Biochemist: Our target is a peptidase from Streptomycetaceae: MSEAAETAETAETAEAGGISASRVYYTTSEKTTKVRSGPSTSHRLVRTLPKHSAVNIGCQCDGEKVSGPYGTSKIWDRIAPGQYIPDAYVHTGSDGYVAPRC

The starting binder is an antibody Fv: VH: QVQLQESGPGLVKPSETLSLTCTVSGFSVSDYDLHWVRQAPGKGLEWLGVITEDEETAYNTPFTSRLTISVDTSKNQFSLKLSSVTAADTAVYYCARADGDVIAHWGQGTLVTVSS VL: EIVLTQSPDFQSVTPKEKVTITCRASQSVFRFLHWYQQKPDQSPKLLIKHASTLESGIPSRFSGSGSGTDFTLTINSLEAEDAATYYCQQTFSVPATFGQGTKLEIK

Structure prediction before any mutation:
Amino acid sequence: MSEAAETAETAETAEAGGISASRVYYTTSEKTTKVRSGPSTSHRLVRTLPKHSAVNIGCQCDGEKVSGPYGTSKIWDRIAPGQYIPDAYVHTGSDGYVAPRC
Amino acid sequence: QVQLQESGPGLVKPSETLSLTCTVSGFSVSDYDLHWVRQAPGKGLEWLGVITEDEETAYNTPFTSRLTISVDTSKNQFSLKLSSVTAADTAVYYCARADGDVIAHWGQGTLVTVSS
Amino acid sequence: EIVLTQSPDFQSVTPKEKVTITCRASQSVFRFLHWYQQKPDQSPKLLIKHASTLESGIPSRFSGSGSGTDFTLTINSLEAEDAATYYCQQTFSVPATFGQGTKLEIK
Repeated sequence: MSEAAETAETAETAEAGGISASRVYYTTSEKTTKVRSGPSTSHRLVRTLPKHSAVNIGCQCDGEKVSGPYGTSKIWDRIAPGQYIPDAYVHTGSDGYVAPRC
Repeated sequence: QVQLQESGPGLVKPSETLSLTCTVSGFSVSDYDLHWVRQAPGKGLEWLGVITEDEETAYNTPFTSRLTISVDTSKNQFSLKLSSVTAADTAVYYCARADGDVIAHWGQGTLVTVSS
Repeated sequence: EIVLTQSPDFQSVTPKEKVTITCRASQSVFRFLHWYQQKPDQSPKLLIKHASTLESGIPSRFSGSGSGTDFTLTINSLEAEDAATYYCQQTFSVPATFGQGTKLEIK
């Protein structure tokens, strides 16, 4: 994916997470994003996303407060079954929820 | 020029600790995820674990109690320690660097034989 | 743990033939699947990343396809130097497992 647009685009890492939302968001271009098995940094590391990775957010839930490139937030984004990233690392254009609650 | 080179003893006795060092050049160990992979003679590749740029680790399940991956940023090195080895740990050990999630750069590998 | 099963385990091939190697994942890895070539006594060499992206410096006779659970590595006109063992690897979820390998030999 060479597109840098904030529009909803199909992405290699994207998954609907069992919810009808299919909009694409991008992780920060500043650093990689660790994917966790739950909504905290103490949950198991599942994988590392490259800088500026395309993701779908299936649902969002509250978890550990994380400070990141897009501010400080307790919101965590489920991007695949058992895979969560801190919303503070995702450019959603919003400080609040942009997907259904988990 | 990205280079990785494994070093350490080629022979380790059973029940002892296998210890290897990967010396790198052309990049800093603090900037990339770094992996260890091994290959028993005549067998396939086995992923052992990763250490992230901020020093968090994840290990393959059979190794969680025996494996330690660490970095030494002052020497631009990272290392593997595998405790309580047996003959089943005889393998060629590779250190490697990921570009994102993809392992693109590999060391030459070093054979470690576990023998009494 | 995600298991990757390659097919075939071994294939004896004639130069200039088209060769297809498959990798099947026990659950979806989306496009987080990569292909490596390993020649005897050498380190693995990355060929294809993220299912279908050719690594820089790799000949265009190599290609990859697939997503989800079913993936294919294709060598469109086999060259003698392509005799090697080929591995798939997934990086969707730790542990970042490899397939068991496919050995190609030249007739």

Where does it sit?

Structural biologist: On the target strands carrying Lys34, Arg36, Val46, Arg47, Thr48, Ala80 and Gln83. I mark binder residues HC or LC, for heavy or light chain; unmarked residues are the target's, and numbering is sequential along each chain. Every structure and binding outcome here comes from computation rather than experiment.

Biochemist: Each candidate faces the best design so far, the baseline. If we introduce LC p.Phe30Gln, should we expect improvement?

Structural biologist: Yes, expect a large one, and this becomes the baseline. LC Phe30 has no stable target contact, while glutamine brushes Gly18, Ile79 and Ala80 in a shifted pose. Such light contacts hardly explain the gain; perhaps removing the ring lets the binder settle better.

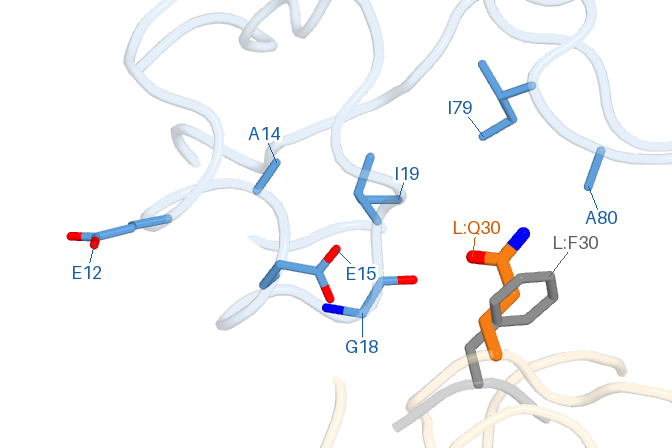
LC p.Phe30Gln, with the old side chain gray, the new one orange, and target residues including Gly18, Ile79 and Ala80 blue. The close-ups each come from a single predicted structure, whose polar contacts are dashed; the text goes by what most predictions agree on, which may be fewer bonds.

Biochemist: Does the LC p.Thr91Asp candidate hold the target more tightly?

Structural biologist: Seemingly not; its predicted grip loosens, so threonine stays. Both residues only graze Arg47, and the pose shifts. The added acid finds no salt bridge despite the nearby arginine.

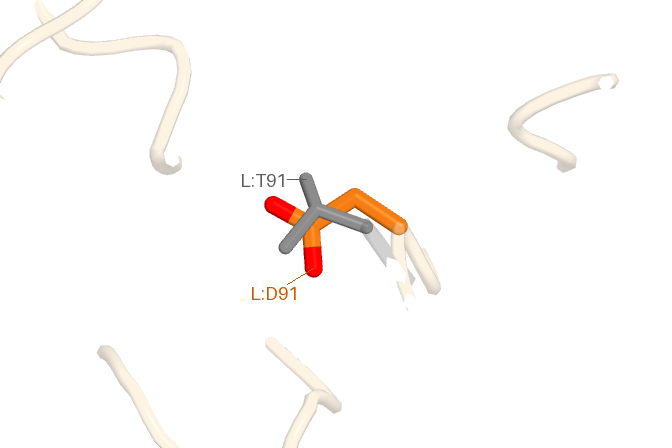
LC p.Thr91Asp, with no target residue close enough to draw.

Biochemist: Does binding survive HC p.Glu56His intact?

Structural biologist: Yes, it is predicted intact, and the baseline stands. This CDR-H2 glutamate pairs with Lys34 and Arg36 and touches Leu45; histidine rests against Arg36 and hydrogen-bonds to it. Lys34 trades HC Asp54 for HC Asp33 and HC Glu53, which may compensate.

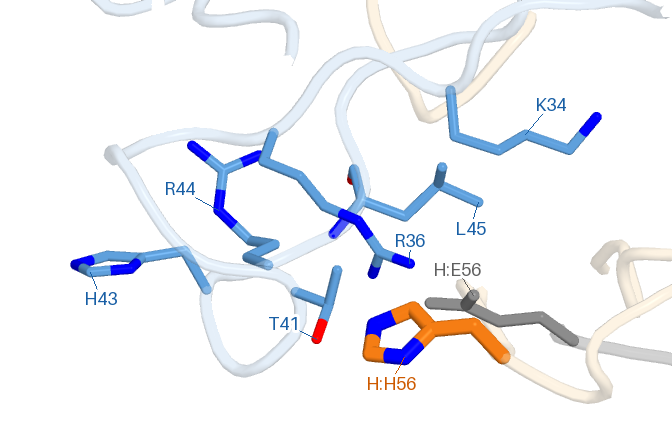
HC p.Glu56His beside target Lys34, Arg36 and Leu45.

Biochemist: Should we expect LC p.Arg31Tyr to improve the binder?

Structural biologist: Yes, improvement is expected, and it carries forward. Arginine in CDR-L1 skims Ala16 and Gly17, whereas tyrosine lies against Ile19, a nonpolar partner that plausibly suits a ring. LC Phe32 also gains Leu49, and HC Glu53 pairs with Lys34.

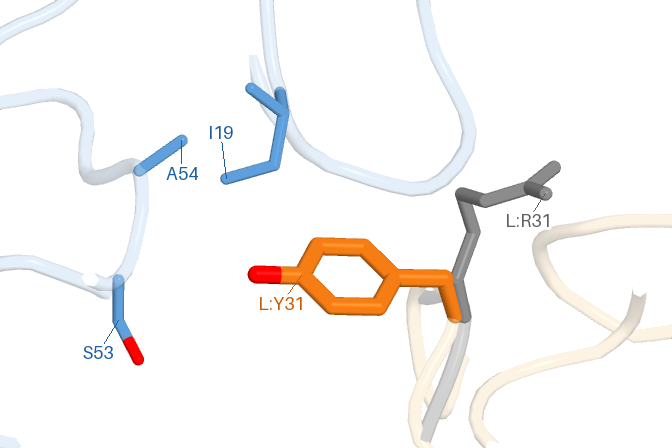
LC p.Arg31Tyr near target Ile19, Ser53 and Ala54, with the old binder overlaid on the new pose.

Biochemist: Do HC p.Glu56Ile, HC p.Gly100Ala and LC p.Val94Phe together tighten the hold?

Structural biologist: Seemingly yes, in the prediction, giving a new baseline. Isoleucine exchanges the Arg36 salt bridge for packing against Arg36 and Leu45. Alanine settles onto Pro50, which glycine only grazes. Phenylalanine keeps the backbone bond to Val46 and extends to Leu45 and Arg47. Broader nonpolar contact probably helps, though this candidate isolates no single mutation.

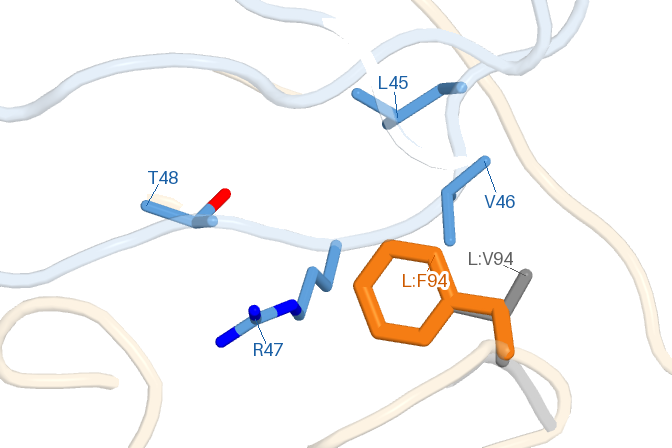
LC p.Val94Phe beside target Leu45, Val46 and Arg47.

Biochemist: Does binding survive LC p.Tyr31Phe, p.Phe32Tyr and p.Phe94Leu?

Structural biologist: Yes, intact as modelled, but we keep the baseline. LC Phe31 loses the backbone bond to Gly17 and only skims Ile19. LC Tyr32 retains Arg47 and Leu49, and LC Leu94 retains Leu45 and Val46 without Arg47. These conservative changes seem tolerated together.

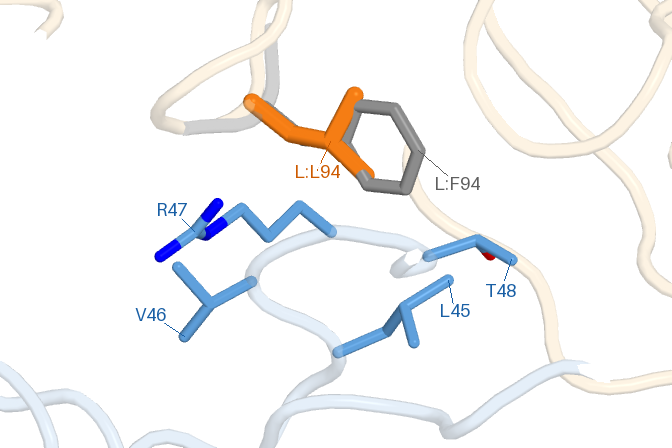
LC p.Phe94Leu beside target Leu45, Val46 and Arg47.

Biochemist: If we introduce LC p.Tyr31Ser, p.Phe92Gln and p.Ser93Gln, should the binder improve?

Structural biologist: No, expect a decline, so none is kept. LC Ser31 lets go of Gly17 and Ile19. LC Gln92 preserves the backbone bonds to Arg47 and Gln83 and adds a hydrogen bond to Arg47, but no longer packs against either. LC position 93 stays peripheral. Losing two aromatic surfaces is the likely cost.

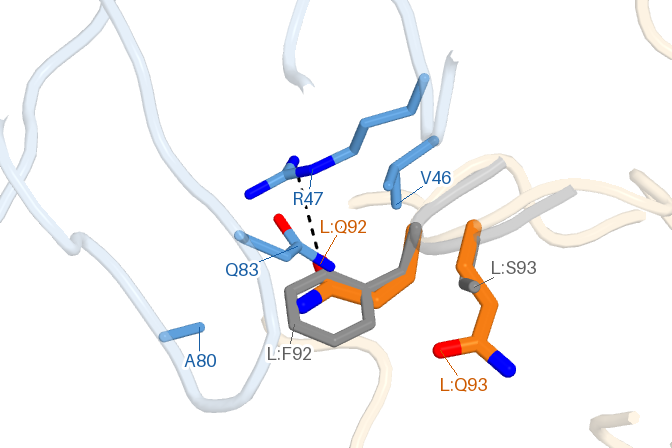
LC p.Phe92Gln and p.Ser93Gln with target Val46, Arg47, Ala80 and Gln83.

Biochemist: Does LC p.Gln30Leu hold on more tightly?

Structural biologist: Seemingly not; its computed grip stays similar, and glutamine remains. Both residues brush the loop from Gly17 to Ile19. That suggests the earlier gain here reflects removing phenylalanine more than adding an amide.

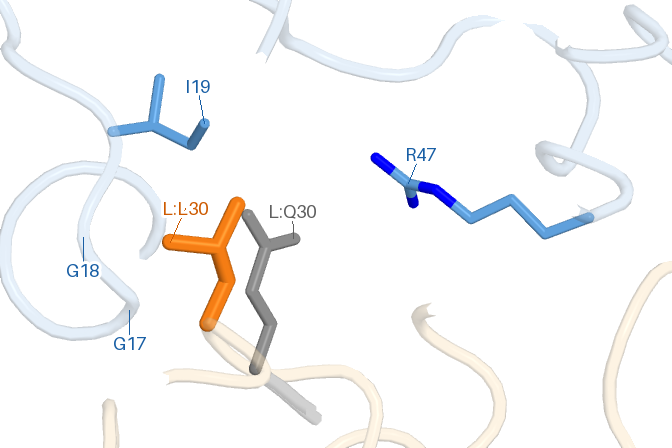
LC p.Gln30Leu near target Gly17, Gly18, Ile19 and Arg47.

Biochemist: Does binding come through LC p.Ser93Ile intact?

Structural biologist: Yes, predicted binding is about level, leaving the baseline unchanged. This CDR-L3 serine lightly touches Val46, Arg47 and Gln83. Isoleucine sits more firmly against Val46, with no evident benefit.

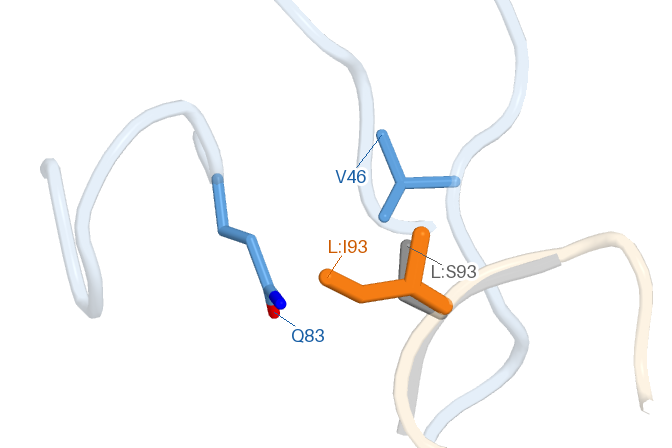
LC p.Ser93Ile beside target Val46 and Gln83.

Biochemist: Should we expect improvement from LC p.Ser93Asn?

Structural biologist: No, expect no meaningful change; serine stays. Asparagine also rests on Val46. With polar and nonpolar replacements faring alike, this side chain appears to contribute little.

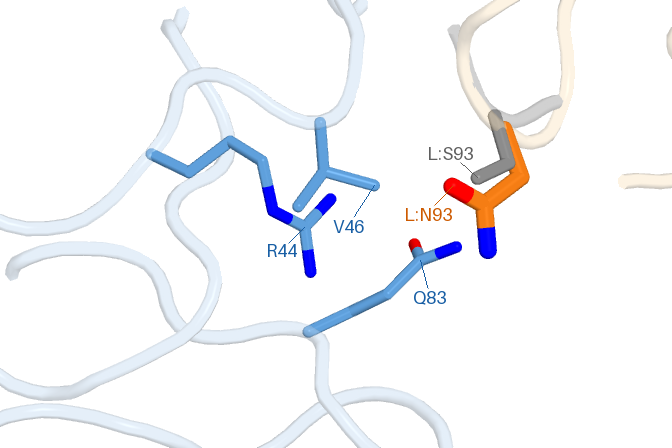
LC p.Ser93Asn beside target Arg44, Val46 and Gln83.

Biochemist: Is the hold tighter with HC p.Asp101Lys, LC p.Tyr31Lys and LC p.Phe32Tyr?

Structural biologist: Seemingly not; the predicted grip loosens greatly, and we drop all three. In a shifted pose, HC Lys101 reaches beyond Pro50 to Thr32, Thr48 and Leu49. However, LC Lys31 loses Gly17 and Ile19, LC Tyr32 loses Leu49, and HC Ala100 leaves Pro50. Extra positive charge may also suit this basic site poorly.

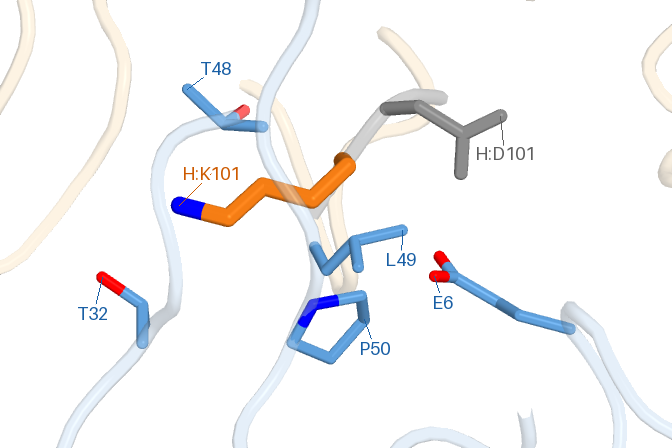
HC p.Asp101Lys near target Thr32, Thr48, Leu49 and Pro50, with the old binder overlaid on the new pose.

Biochemist: Does binding survive HC p.Ala100Gly, LC p.Gln30Phe and LC p.Phe92Leu?

Structural biologist: No, it is predicted to weaken sharply, so the baseline holds. Beforehand, HC Ala100 meets Pro50 and LC Phe92 covers Arg47 and Gln83. The candidate cannot be placed reliably, so its contacts are unknown. Restoring LC Phe30 is one suspect, but all three mutations could contribute.

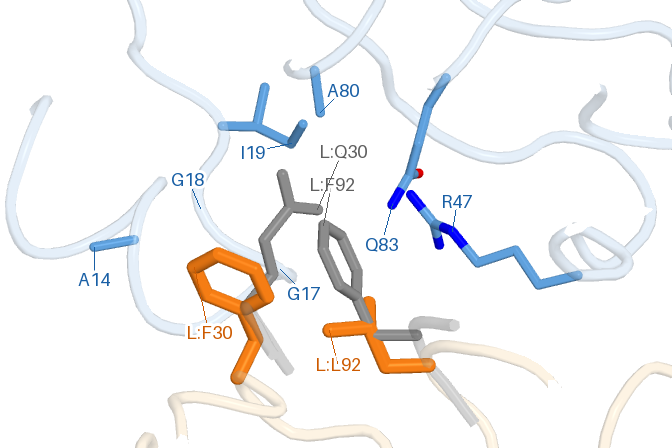
LC p.Phe92Leu and p.Gln30Phe with target Gly18, Ile19, Arg47 and Gln83.

Biochemist: If we introduce the reversion HC p.Ile56Glu, should the binder improve?

Structural biologist: No, expect no real change, and isoleucine stays. Glutamate recovers the Arg36 salt bridge and still touches Leu45, so either chemistry seems to serve. The earlier triple mutation therefore probably owes its gain to HC Ala100, LC Phe94 or both.

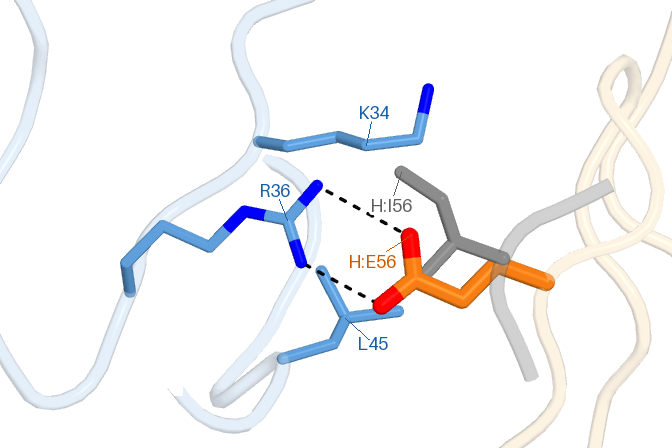
HC p.Ile56Glu beside target Lys34, Arg36 and Leu45.

Biochemist: Does the candidate with LC p.Phe92Asn, p.Ser93Met and p.Phe94Trp grip more tightly?

Structural biologist: Seemingly not; its modelled grip is far looser, and it is set aside. Tryptophan keeps the contacts from Leu45 to Arg47, and methionine is as peripheral as serine. LC Asn92 keeps its backbone bonds and adds a hydrogen bond to Arg47, but the packing against Arg47 and Gln83 disappears. That loss is the likeliest cause, though it is not isolated.

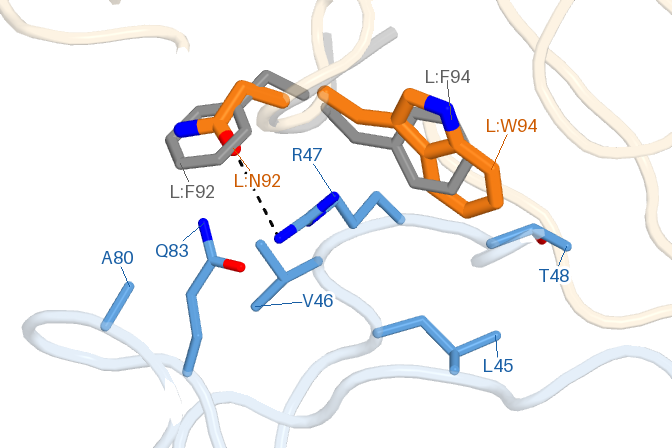
LC p.Phe94Trp and p.Phe92Asn with target Leu45, Val46, Arg47 and Gln83.

Biochemist: Is binding intact after HC p.Asp101Thr?

Structural biologist: No, it weakens in the prediction, so CDR-H3 keeps its aspartate. Threonine adds Thr48 and Leu49 to the Pro50 contact, but LC Phe32 loses Leu49, and Lys34 switches from HC Asp33 to HC Asp54. Aspartate's charge may complement the site even without a salt bridge of its own.

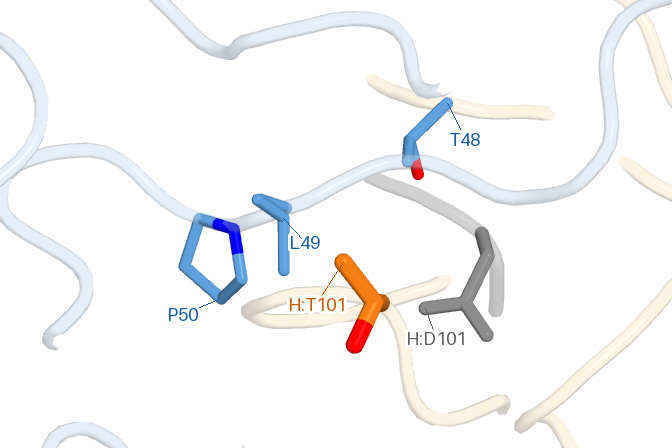
HC p.Asp101Thr beside target Thr48, Leu49 and Pro50.

Biochemist: Should we expect a better binder from HC p.Glu53Tyr, LC p.Tyr31His and LC p.Phe32Gln?

Structural biologist: No, expect a steep decline; none carries forward. The binder adopts a different pose. HC Tyr53 gives up the Lys34 salt bridge for Asn56 and Ile79, LC His31 has no lasting partner, and LC Gln32 leaves Arg47 and Leu49 to graze Tyr97 and Val98. Several supports for the original pose seem to go at once.

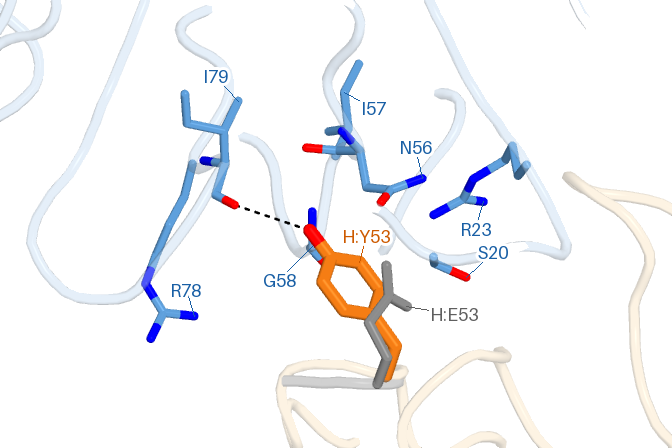
HC p.Glu53Tyr near target Asn56 and Ile79, with the old binder overlaid on the new pose.

Biochemist: Does HC p.Asp33Gly give a tighter hold?

Structural biologist: Seemingly not; the predicted hold is much weaker, and aspartate stays. From CDR-H1 it forms a salt bridge with Lys34 and a hydrogen bond to Thr48. Glycine has no side chain to offer, and no dependable pose emerges, suggesting this acid is an anchor.

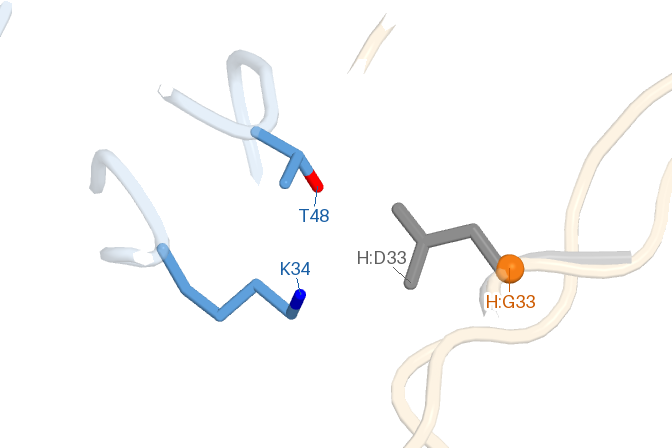
HC p.Asp33Gly near target Lys34 and Thr48, with the candidate overlaid on the baseline's pose.

Biochemist: Does binding survive LC p.Phe92Glu intact?

Structural biologist: No, computed binding falls steeply, so phenylalanine remains. The pose shifts, and glutamate keeps neither the packing nor the backbone bonds with Arg47 and Gln83. From this position, the arginine apparently favors a flat ring over an opposite charge.

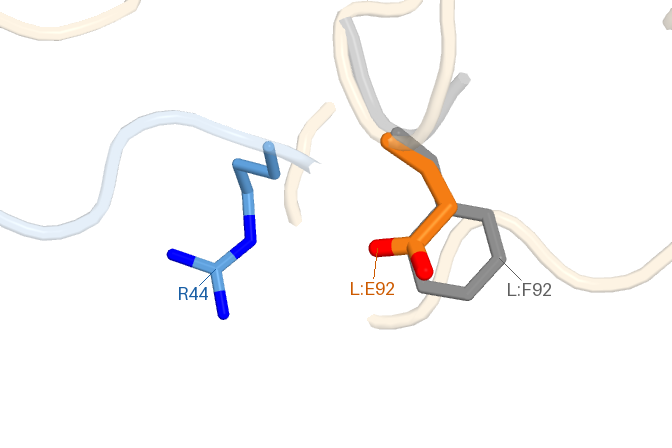
LC p.Phe92Glu near target Arg44, with the old binder overlaid on the new pose.

Biochemist: Which design is best overall?

Structural biologist: The one carrying HC p.Glu56Ile and p.Gly100Ala with LC p.Phe30Gln, p.Arg31Tyr and p.Val94Phe. It is predicted to bind far better than the start, with a confidently modelled interface. Its sequence is: VH: QVQLQESGPGLVKPSETLSLTCTVSGFSVSDYDLHWVRQAPGKGLEWLGVITEDEITAYNTPFTSRLTISVDTSKNQFSLKLSSVTAADTAVYYCARADADVIAHWGQGTLVTVSS VL: EIVLTQSPDFQSVTPKEKVTITCRASQSVQYFLHWYQQKPDQSPKLLIKHASTLESGIPSRFSGSGSGTDFTLTINSLEAEDAATYYCQQTFSFPATFGQGTKLEIK

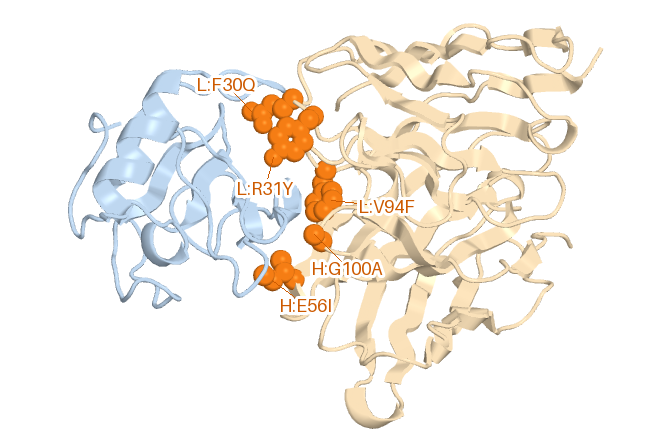
The whole final complex, with the target pale blue, the binder pale orange, and side chains that differ from the start as orange spheres.

Biochemist: What does this target want from a binder?

Structural biologist: The predictions favor acids around Lys34 and aromatic packing around Arg47. HC Asp33 and HC Glu53 supply the acids, and LC Phe92 and LC Phe32 the rings, with single mutations best supporting HC Asp33 and LC Phe92. They also favor a ring at LC 31 facing Ile19, a sizeable nonpolar residue at LC 94 over Leu45 and Val46, and HC Asp101, possibly with HC Ala100, beside Pro50. HC 56 and LC 93 tolerate varied chemistry.

They disfavor phenylalanine at LC 30, aspartate at LC 91, polar replacements at LC 92 and, less certainly, added lysines. Even on this basic surface, a new acid or hydrogen bond is not expected to make up for a well-placed ring.